# Questions at the interface: a nanobody against a YraN family protein

## How the starting design sits

What is being bound? The target is a YraN family protein from Persephonella sp., and the binder is a nanobody. All structures and outcomes here are computed, and real experiments might disagree with them. Numbering is sequential along each chain.

Target sequence: MKSSQIGRLAEDKAVDLLKKKGYRIVERNFRTKSGEIDIIAQDGNTVVFVEVRFRKNKSFGAPEETVNPRKIKKIVLTANRYISMKNLTGKDIRFDVIAVDTEGIRHIVGAFDLDFI

Starting nanobody: DVQLVESGGGLVQPGGSLRLSCAASGRTFSDYSMGWFRQAPGKEREFVVAINRRGRTSDAVSLEGRFTISRDNAKNTVYLQINSLRPEDTAVYYCASLYFVRIRGETLIVPLDYWGQGTLVTVSS

Computed backbone of the complex, before any changes:
């Protein structure tokens, strides 16, 4: 199975998990020149930007291991573009990670936050 | 989109001072943290100082407190006061909207990609 197909399967599992939790899926694979967001969803009134991570095995750290700063920057810049395009300034925003491996799926709610300082 | 216009640059002698201004238009200014960055000839753009939405500031350690940021949300304007200017402060100065991102106890500064032309500060040697 090609790695792009594995990524799509992991994303499909993440979508299924979010739907079971009552989230509404708004958009998938939103791309800009700054980066990409795998899933955009709503958890009630909160707009949720979701990064889906997959590992074929657990021999290299857990999938929820730190999203590196460069990836975080790309996710934040891409989310900001989406917020601007959809006039979502002032809405509640959250960033989640869904980690998928061969043994399961975990949902890390609020994996990082904006403006905590 | 946000438009940012920097002004107040010029030629100054070492030890002098300058006050730079940054006028913002577009999205609501008060929803963002703001910061100043600079780019010397042949170098990468670097962080100088930032101010969050509540007025708390954060600066680059190597600048020794010579750079003071302030904001006027009513005027959608950010200011940079530069004191005790040195020749190595010669650069184009840019303001930017940014996010502070907190992850695992660390803070990351993420400037938005809405850069203006900047304002040139030249310190004579």

How does the starting design sit? Its CDR3 does most of the modelled work. Y99, V101, I103, L108, V110 and L112 lean on a largely greasy surface made by the target's helix (P69, I72, K73, V76, L77, N80) and its tail (F112, L114). The backbones of F100 and R102 hydrogen-bond to the backbones of the target's D115 and D113. At the edges, the binder's D1 and R53 form salt bridges with the target's R81 and D115, while R27, D31 and R56 make smaller contacts.

Each step below tests substitutions on the template, meaning the best design so far.

## CDR3 against the helix and tail

Sort F100->L, V101->A, I103->Y and L108->I, made together, into one of three bins: stronger binder, weaker binder, or no change. In the template, F100 offers its backbone bond to the target's D115, V101 packs on F112 and L114, I103 on I72 and F112, and L108 on P69 and I72.

Prediction: stronger binder, by a plain margin, so all four carry forward into the template. Y103 now hydrogen-bonds to the backbone of the target's V67 and packs on V67, I72, A111 and F112. I108 adds K73, L100 keeps the backbone bond, and A101 touches only lightly. L112 loses its packing on N80. A likely reason is that tyrosine brings both an aromatic ring and a polar hydroxyl, though the four changes are not separated.

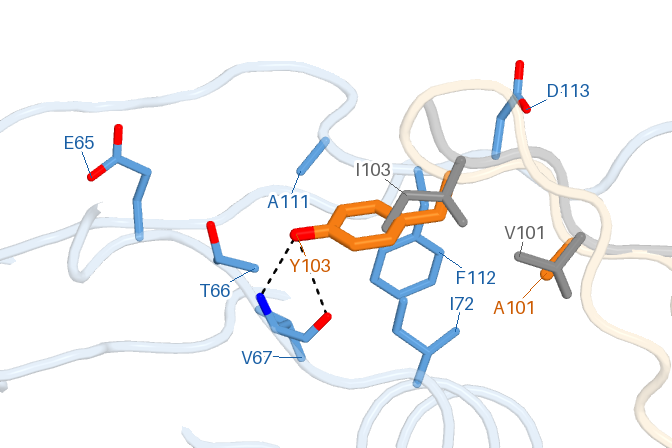
Close-up of V101->A and I103->Y near the target's V67, I72, A111 and F112, with the old side chains gray, the new ones orange and the target's residues blue. Throughout, dashed lines are the polar contacts of just the one model drawn; the text counts only contacts that most of the models share.

Is the variant with R102->S and I108->P worse at binding the target than the template? R102 makes a backbone-to-backbone hydrogen bond with the target's D113, and I108 packs on P69, I72 and K73.

Prediction: yes, far worse, and the template stays. The model settles on no trustworthy placement, so there are no new contacts to read. Proline's rigidity may disturb the loop, but the serine could equally be at fault.

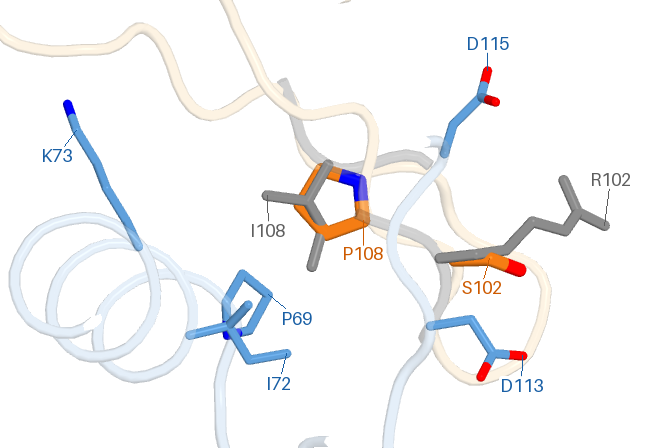
Close-up of R102->S and I108->P near the target's P69, I72, K73, D113 and D115.

Would Y99->R, Y103->A, T107->V and I108->K together compromise the binder's hold on the target? Y99 packs on the target's V76, N80 and L114 and hydrogen-bonds to N80. Y103 and I108 keep the contacts described above, and T107 has no steady one.

Prediction: yes, the hold is likely compromised severely, and the template stays. Again no reliable pose emerges. The probable reason is that greasy and aromatic surface gives way to charge and a tiny alanine on a mostly apolar patch.

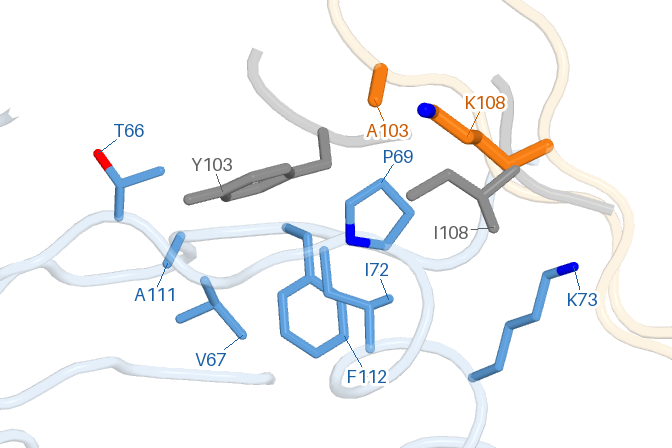
Close-up of Y103->A and I108->K, laid onto the earlier design's pose, near the target's V67, P69, I72, K73 and F112.

How should the variant with L100->W and I108->L be ranked against the template? L100 contributes its backbone bond to the target's D115, and I108 its packing on P69, I72 and K73.

Prediction: far below the template, which is unchanged. W100 keeps the backbone bond and adds packing on D115, while L108 keeps P69 and I72 but loses K73. These modest shifts do not explain so large a drop.

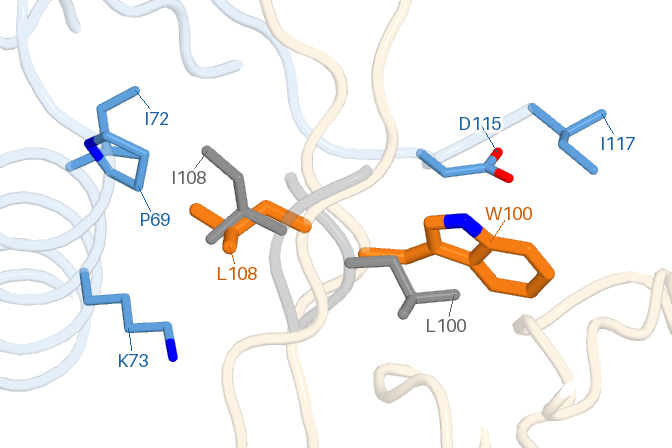
Close-up of L100->W and I108->L near the target's P69, I72, K73, D115 and I117.

## CDR1 and CDR2 beside CDR3

In terms of binding, are D31->R and Y103->W an improvement or a regression? D31 only grazes the target's T89. Y103 holds the V67 backbone with its side chain and packs on V67, I72, A111 and F112.

Prediction: a regression, so neither substitution is kept. R31 packs more firmly on T89, but W103 loses the hydrogen bond and the A111 contact, keeping V67, I72 and F112. The lost polar contact is a plausible reason.

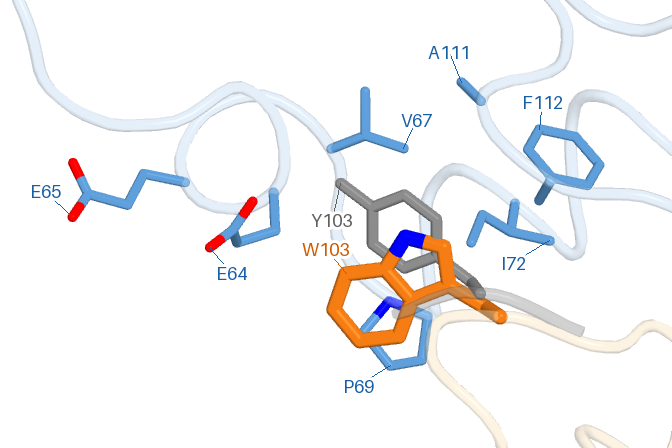
Close-up of Y103->W near the target's V67, I72, A111 and F112.

Rank Y32->W with Y99->F against the template: which binds the target more strongly? Y32 lies lightly against the target's N80. Y99 packs on V76, N80 and L114 and hydrogen-bonds to N80.

Prediction: neither; they look equivalent, and the template stays. F99 keeps all the packing and loses only the hydrogen bond, while W32 still grazes N80. This suggests that the aromatic ring at 99 matters more than its hydroxyl.

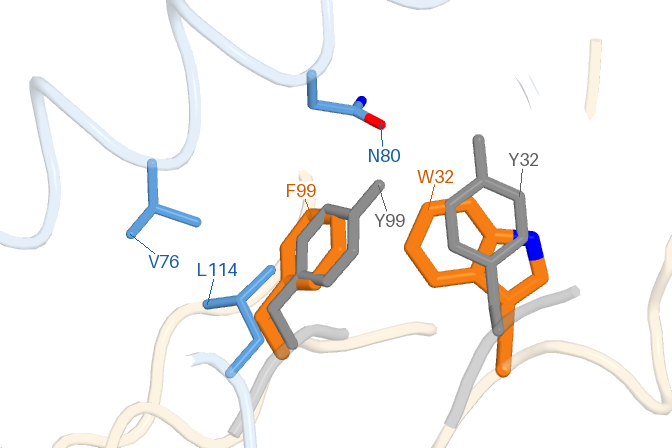
Close-up of Y32->W and Y99->F near the target's V76, N80 and L114.

Into which bin do R54->G and S58->H fall: stronger binder, weaker binder, or no change? Neither old residue has a steady contact with the target.

Prediction: stronger binder, plainly, and both carry forward. Yet G54 and H58 also lack steady contacts, so the contacts leave the gain unexplained.

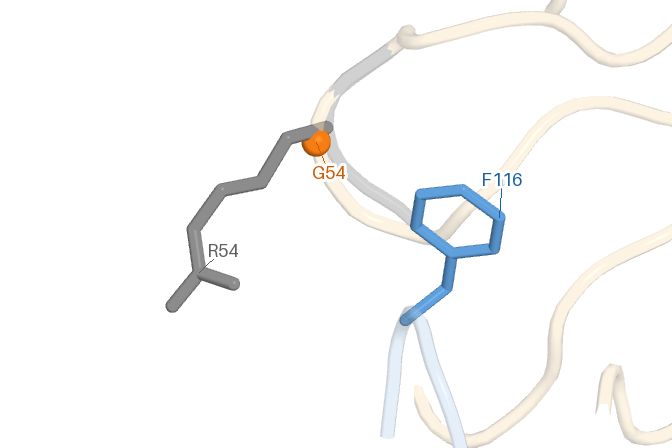
Close-up of R54->G near the target's F116.

Is the variant with Y32->F, R53->W, R102->K and V110->P worse than the template at binding the target? Y32 grazes the target's N80 and R53 its F116. R102 pairs backbones with D113 and packs on D115, and V110 packs on K73, V76 and L77.

Prediction: yes, far worse, and the template stays. No dependable pose remains. A rigid proline in place of V110 could distort the loop, but four changes came together and none can be singled out.

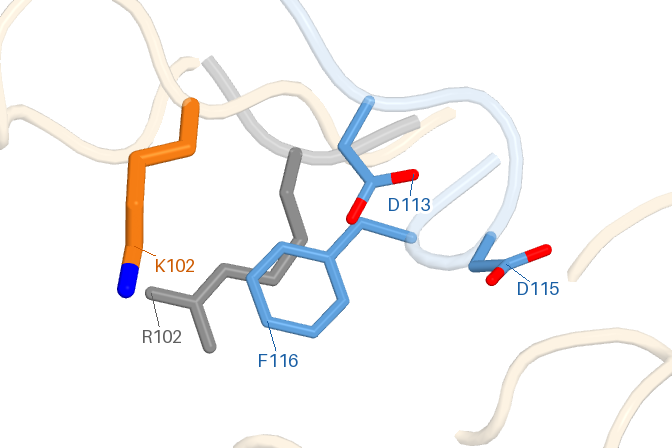
Close-up of R102->K near the target's D113, D115 and F116.

## CDR3 along the helix and tail

Would L100->Y and I108->V likely compromise the binder's hold on the target? L100 supplies the backbone bond to the target's D115, and I108 packs on P69, I72 and K73.

Prediction: yes, badly, so the template is kept. Y100 retains the backbone bond and packs on D115, whereas V108 keeps P69 and K73 but loses I72. Valine's smaller side chain may account for that lost contact, though hardly for the whole drop.

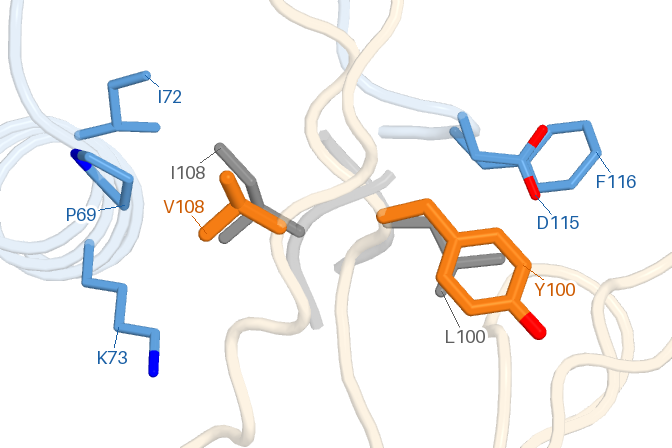
Close-up of L100->Y and I108->V near the target's P69, I72, K73, D115 and F116.

How should Y99->L, L100->F, A101->V and Y103->R, taken together, be ranked against the template? Y99 and Y103 have the packing and hydrogen bonds already described, L100 has its backbone bond, and A101 lightly touches the target's I72, D113 and L114.

Prediction: below the template, which stands. L99 adds F116 but loses the N80 hydrogen bond. F100 packs on D115, and V101 packs on I72, V76 and F112. R103 still bonds to the V67 backbone but packs only on I72 and F112. The binder's R104 gains a salt bridge with the target's E65, while R102 no longer packs on D115. Losing two aromatic rings from an apolar patch may outweigh the gains.

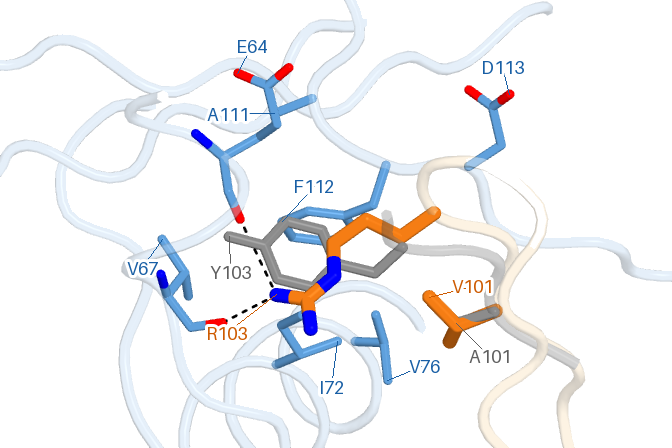
Close-up of A101->V and Y103->R near the target's V67, I72, V76, A111 and F112.

Are Y103->P, I108->F and L112->I an improvement or a regression in binding? Y103 and I108 are the template's anchors on V67 and on P69, I72 and K73. L112 brushes the target's L77 and N80.

Prediction: a regression, and a large one; the template stays. The model offers no convincing pose. Proline lacks the tyrosine hydroxyl that reaches the V67 backbone, which may contribute.

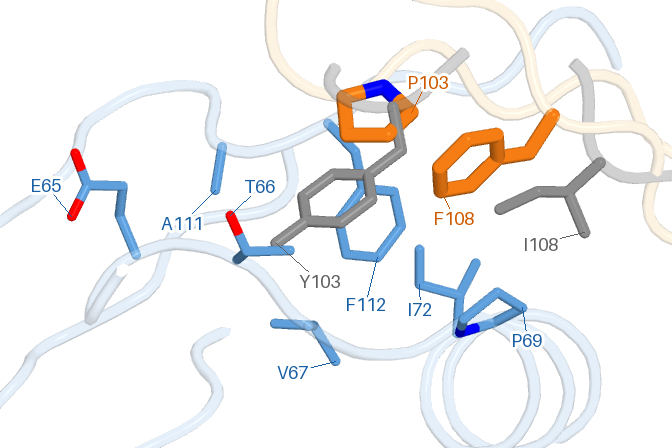
Close-up of Y103->P and I108->F near the target's V67, P69, I72, A111 and F112.

Rank R102->N with P111->G against the template: which binds more strongly? R102 pairs backbones with the target's D113 and packs on D115, while P111 lightly meets L77.

Prediction: the template, by a wide margin, and it is retained. No steady pose is found for the variant. Asparagine is neutral, so it gives up a positive charge beside two acidic target residues, a likely but unisolated cause.

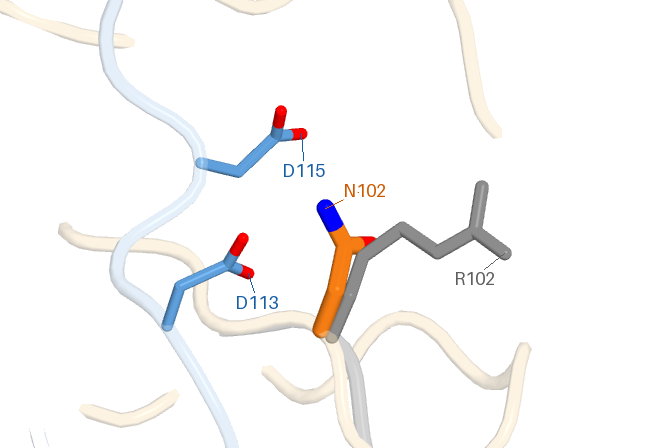
Close-up of R102->N near the target's D113 and D115.

Stronger binder, weaker binder, or no change: where do N52->I and Y99->F belong? N52 grazes the target's F116, and Y99 has its packing and its N80 hydrogen bond.

Prediction: no change, or nearly none, so the template stays. I52 packs on D115 and F99 adds F116 to its packing, while the N80 bond and R102's packing on D115 disappear. Gains and losses may simply offset.

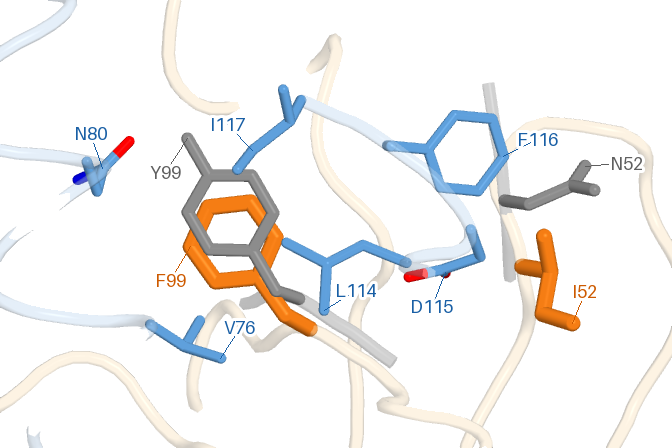
Close-up of N52->I and Y99->F near the target's V76, N80, L114, D115 and F116.

Is the variant with L100->V and R104->P worse than the template at binding the target? L100 provides the D115 backbone bond, and R104 barely meets the target's T66.

Prediction: yes, it is worse, and the template stays. V100 keeps the bond and packs on D115, and P104 grazes A111. The binder's Y32 and H58 even gain hydrogen bonds to the target's N80 and D115. The contacts do not explain the loss.

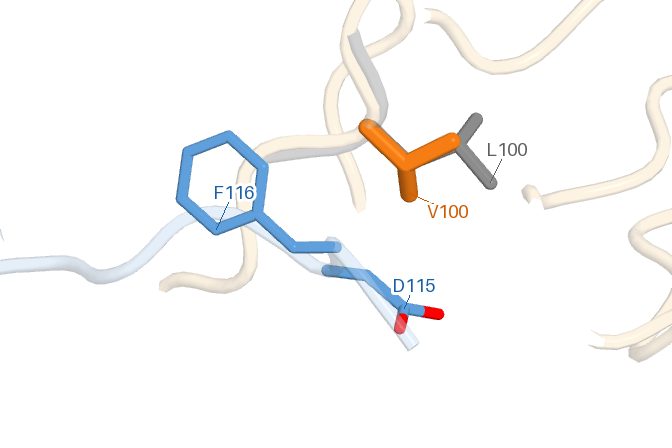
Close-up of L100->V near the target's D115 and F116.

## CDR2 at the target's tail

Would S33->A, R53->L and Y114->W likely compromise the hold on the target? S33 lightly touches the target's D115, R53 lightly touches F116, and Y114 has no steady contact.

Prediction: unlikely; the hold would probably tighten, by a plain margin, and all three carry forward. L53 now packs on F116 and pairs backbones with it, and Y32 gains a hydrogen bond to N80. A33 and W114 make no steady contact. Leucine's greasy side chain probably suits F116 better than a charged arginine.

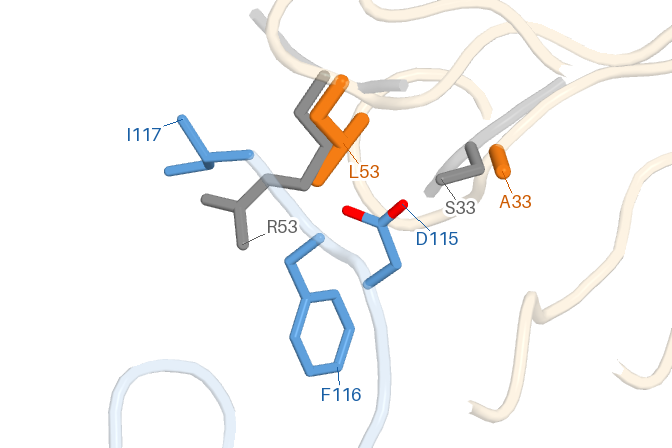
Close-up of S33->A and R53->L near the target's D115, F116 and I117.

How should L53->N, R104->Y, I108->L and L112->I be ranked against the template? L53 has its new hold on the target's F116, I108 packs on P69, I72 and K73, and R104 and L112 make only light contacts.

Prediction: far below the template, which is unchanged. N53 merely grazes F116 and I117 and loses the backbone bond. L108 loses K73, while Y104 and I112 touch what their predecessors did. Y32's bond to N80 and N52's packing on F116 also vanish. Polar asparagine is probably a poor match for F116.

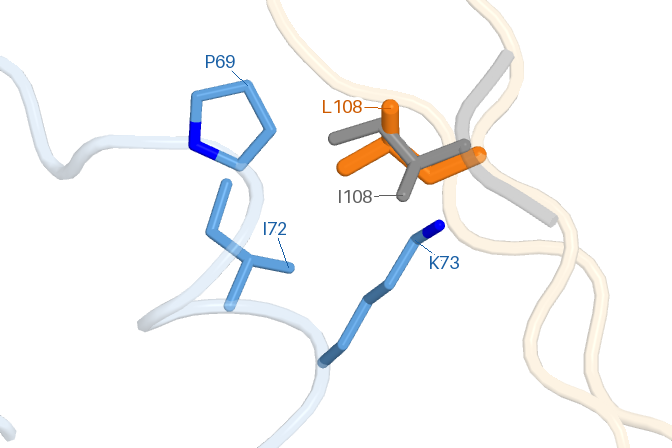
Close-up of I108->L near the target's P69, I72 and K73.

Do L53->F, G54->D, R102->K and Y103->W make an improvement or a regression? L53 holds F116, G54 grazes F116 and I117, and Y103 bonds to the V67 backbone. R102 pairs backbones with the target's D113, forms a salt bridge with it, and packs on D113 and D115.

Prediction: a regression, so the template stays. F53 only grazes F116, and D54 has no steady contact. K102 keeps the backbone bond but not the salt bridge. W103 packs widely, on E64, V67, N68, P69, I72 and F112, without the hydrogen bond. R104 gains E64, but Y32 loses its N80 bond and N52 its I117 packing. Extra packing apparently does not repay the lost polar contacts.

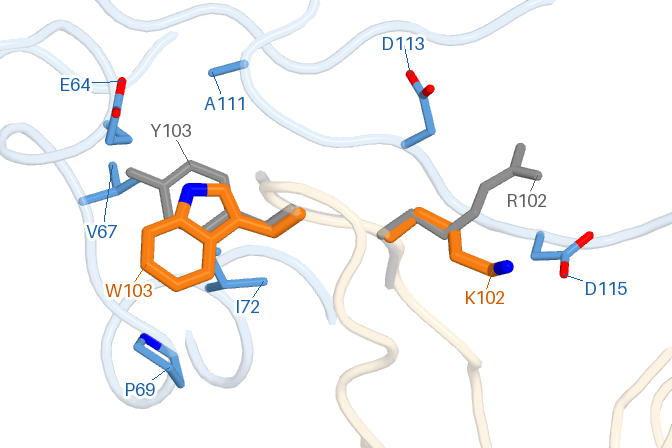
Close-up of R102->K and Y103->W near the target's E64, V67, I72, D113 and D115.

Rank N52->E, L53->P, H58->M and L112->M against the template: which binds the target more strongly? N52 hydrogen-bonds to the target's D115 and packs on F116 and I117. H58 also bonds to D115, L53 holds F116, and L112 grazes L77 and N80.

Prediction: the template, by far, and it is kept. E52 and P53 still pack on F116, but the D115 bonds and L53's backbone bond are gone. M58 has no steady contact, and M112 grazes L77. Y99 gains I117 and L100 gains F116, while Y32's bond to N80 and R102's salt bridge are lost. Glutamate's negative charge near D115 is a likely handicap.

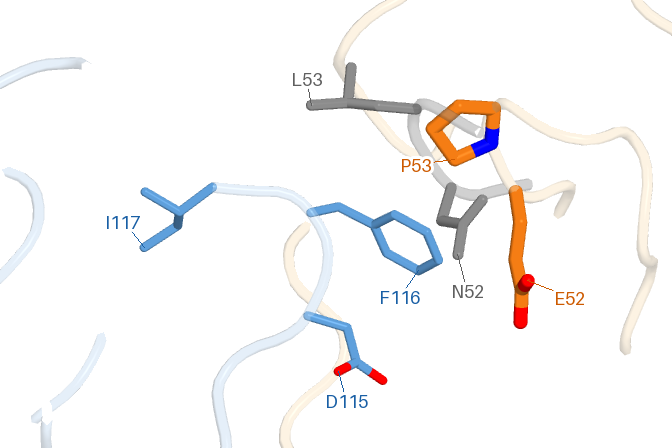
Close-up of N52->E and L53->P near the target's D115, F116 and I117.

## The overall best design

Which design leads? It is the template formed at the step with S33->A, R53->L and Y114->W, which also carries L100, A101, Y103, I108, G54 and H58. It is predicted to bind far better than the starting design.

Best design: DVQLVESGGGLVQPGGSLRLSCAASGRTFSDYAMGWFRQAPGKEREFVVAINLGGRTHDAVSLEGRFTISRDNAKNTVYLQINSLRPEDTAVYYCASLYLARYRGETIIVPLDWWGQGTLVTVSS

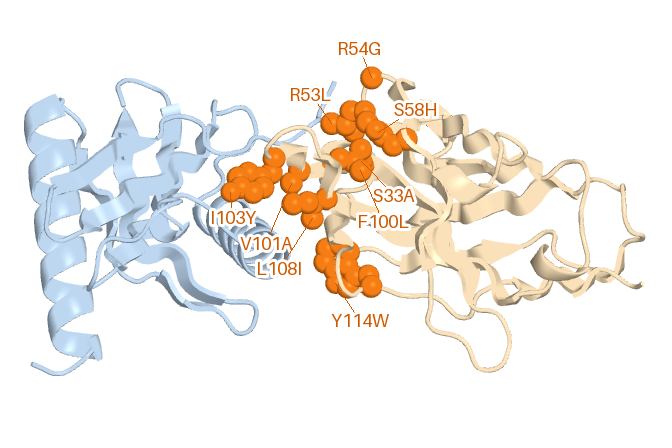
The whole complex, with the target pale blue, the binder pale orange, and the side chains that differ from the start shown as orange spheres.

## What this target wants from a binder

Which positions carry the interface? The predictions favor a CDR3 that covers the helix with greasy and aromatic side chains. Position 99 wants an aromatic ring: phenylalanine twice holds level, while leucine and arginine appear only in losing sets. Position 103 favors tyrosine, which combines packing with a bond to the V67 backbone; tryptophan, arginine, alanine and proline all sit in weaker variants. Position 108 favors isoleucine, since leucine, valine, phenylalanine, lysine and proline all accompany large losses. V110 also packs on the helix, though its only replacement was proline.

What suits the acidic, greasy tail? Arginine at 102 is favored beside D113 and D115, with serine, asparagine and lysine all in losing sets. Leucine at 53 suits F116 better than the asparagine, phenylalanine or proline tried in its place. N52 and H58 can bond to D115; isoleucine at 52 is tolerated, but glutamate comes with a large loss. Leucine at 100 is favored for reasons the contacts do not show, because every replacement keeps the backbone bond and still loses.

What should be avoided? Prolines in these loops, charge or small residues on the greasy patch, and negative charge facing D115. Most of these substitutions were tested in groups, so each lesson is a leaning, not a proven single cause. A longer list of contacts is no guarantee either: several weaker variants gained some.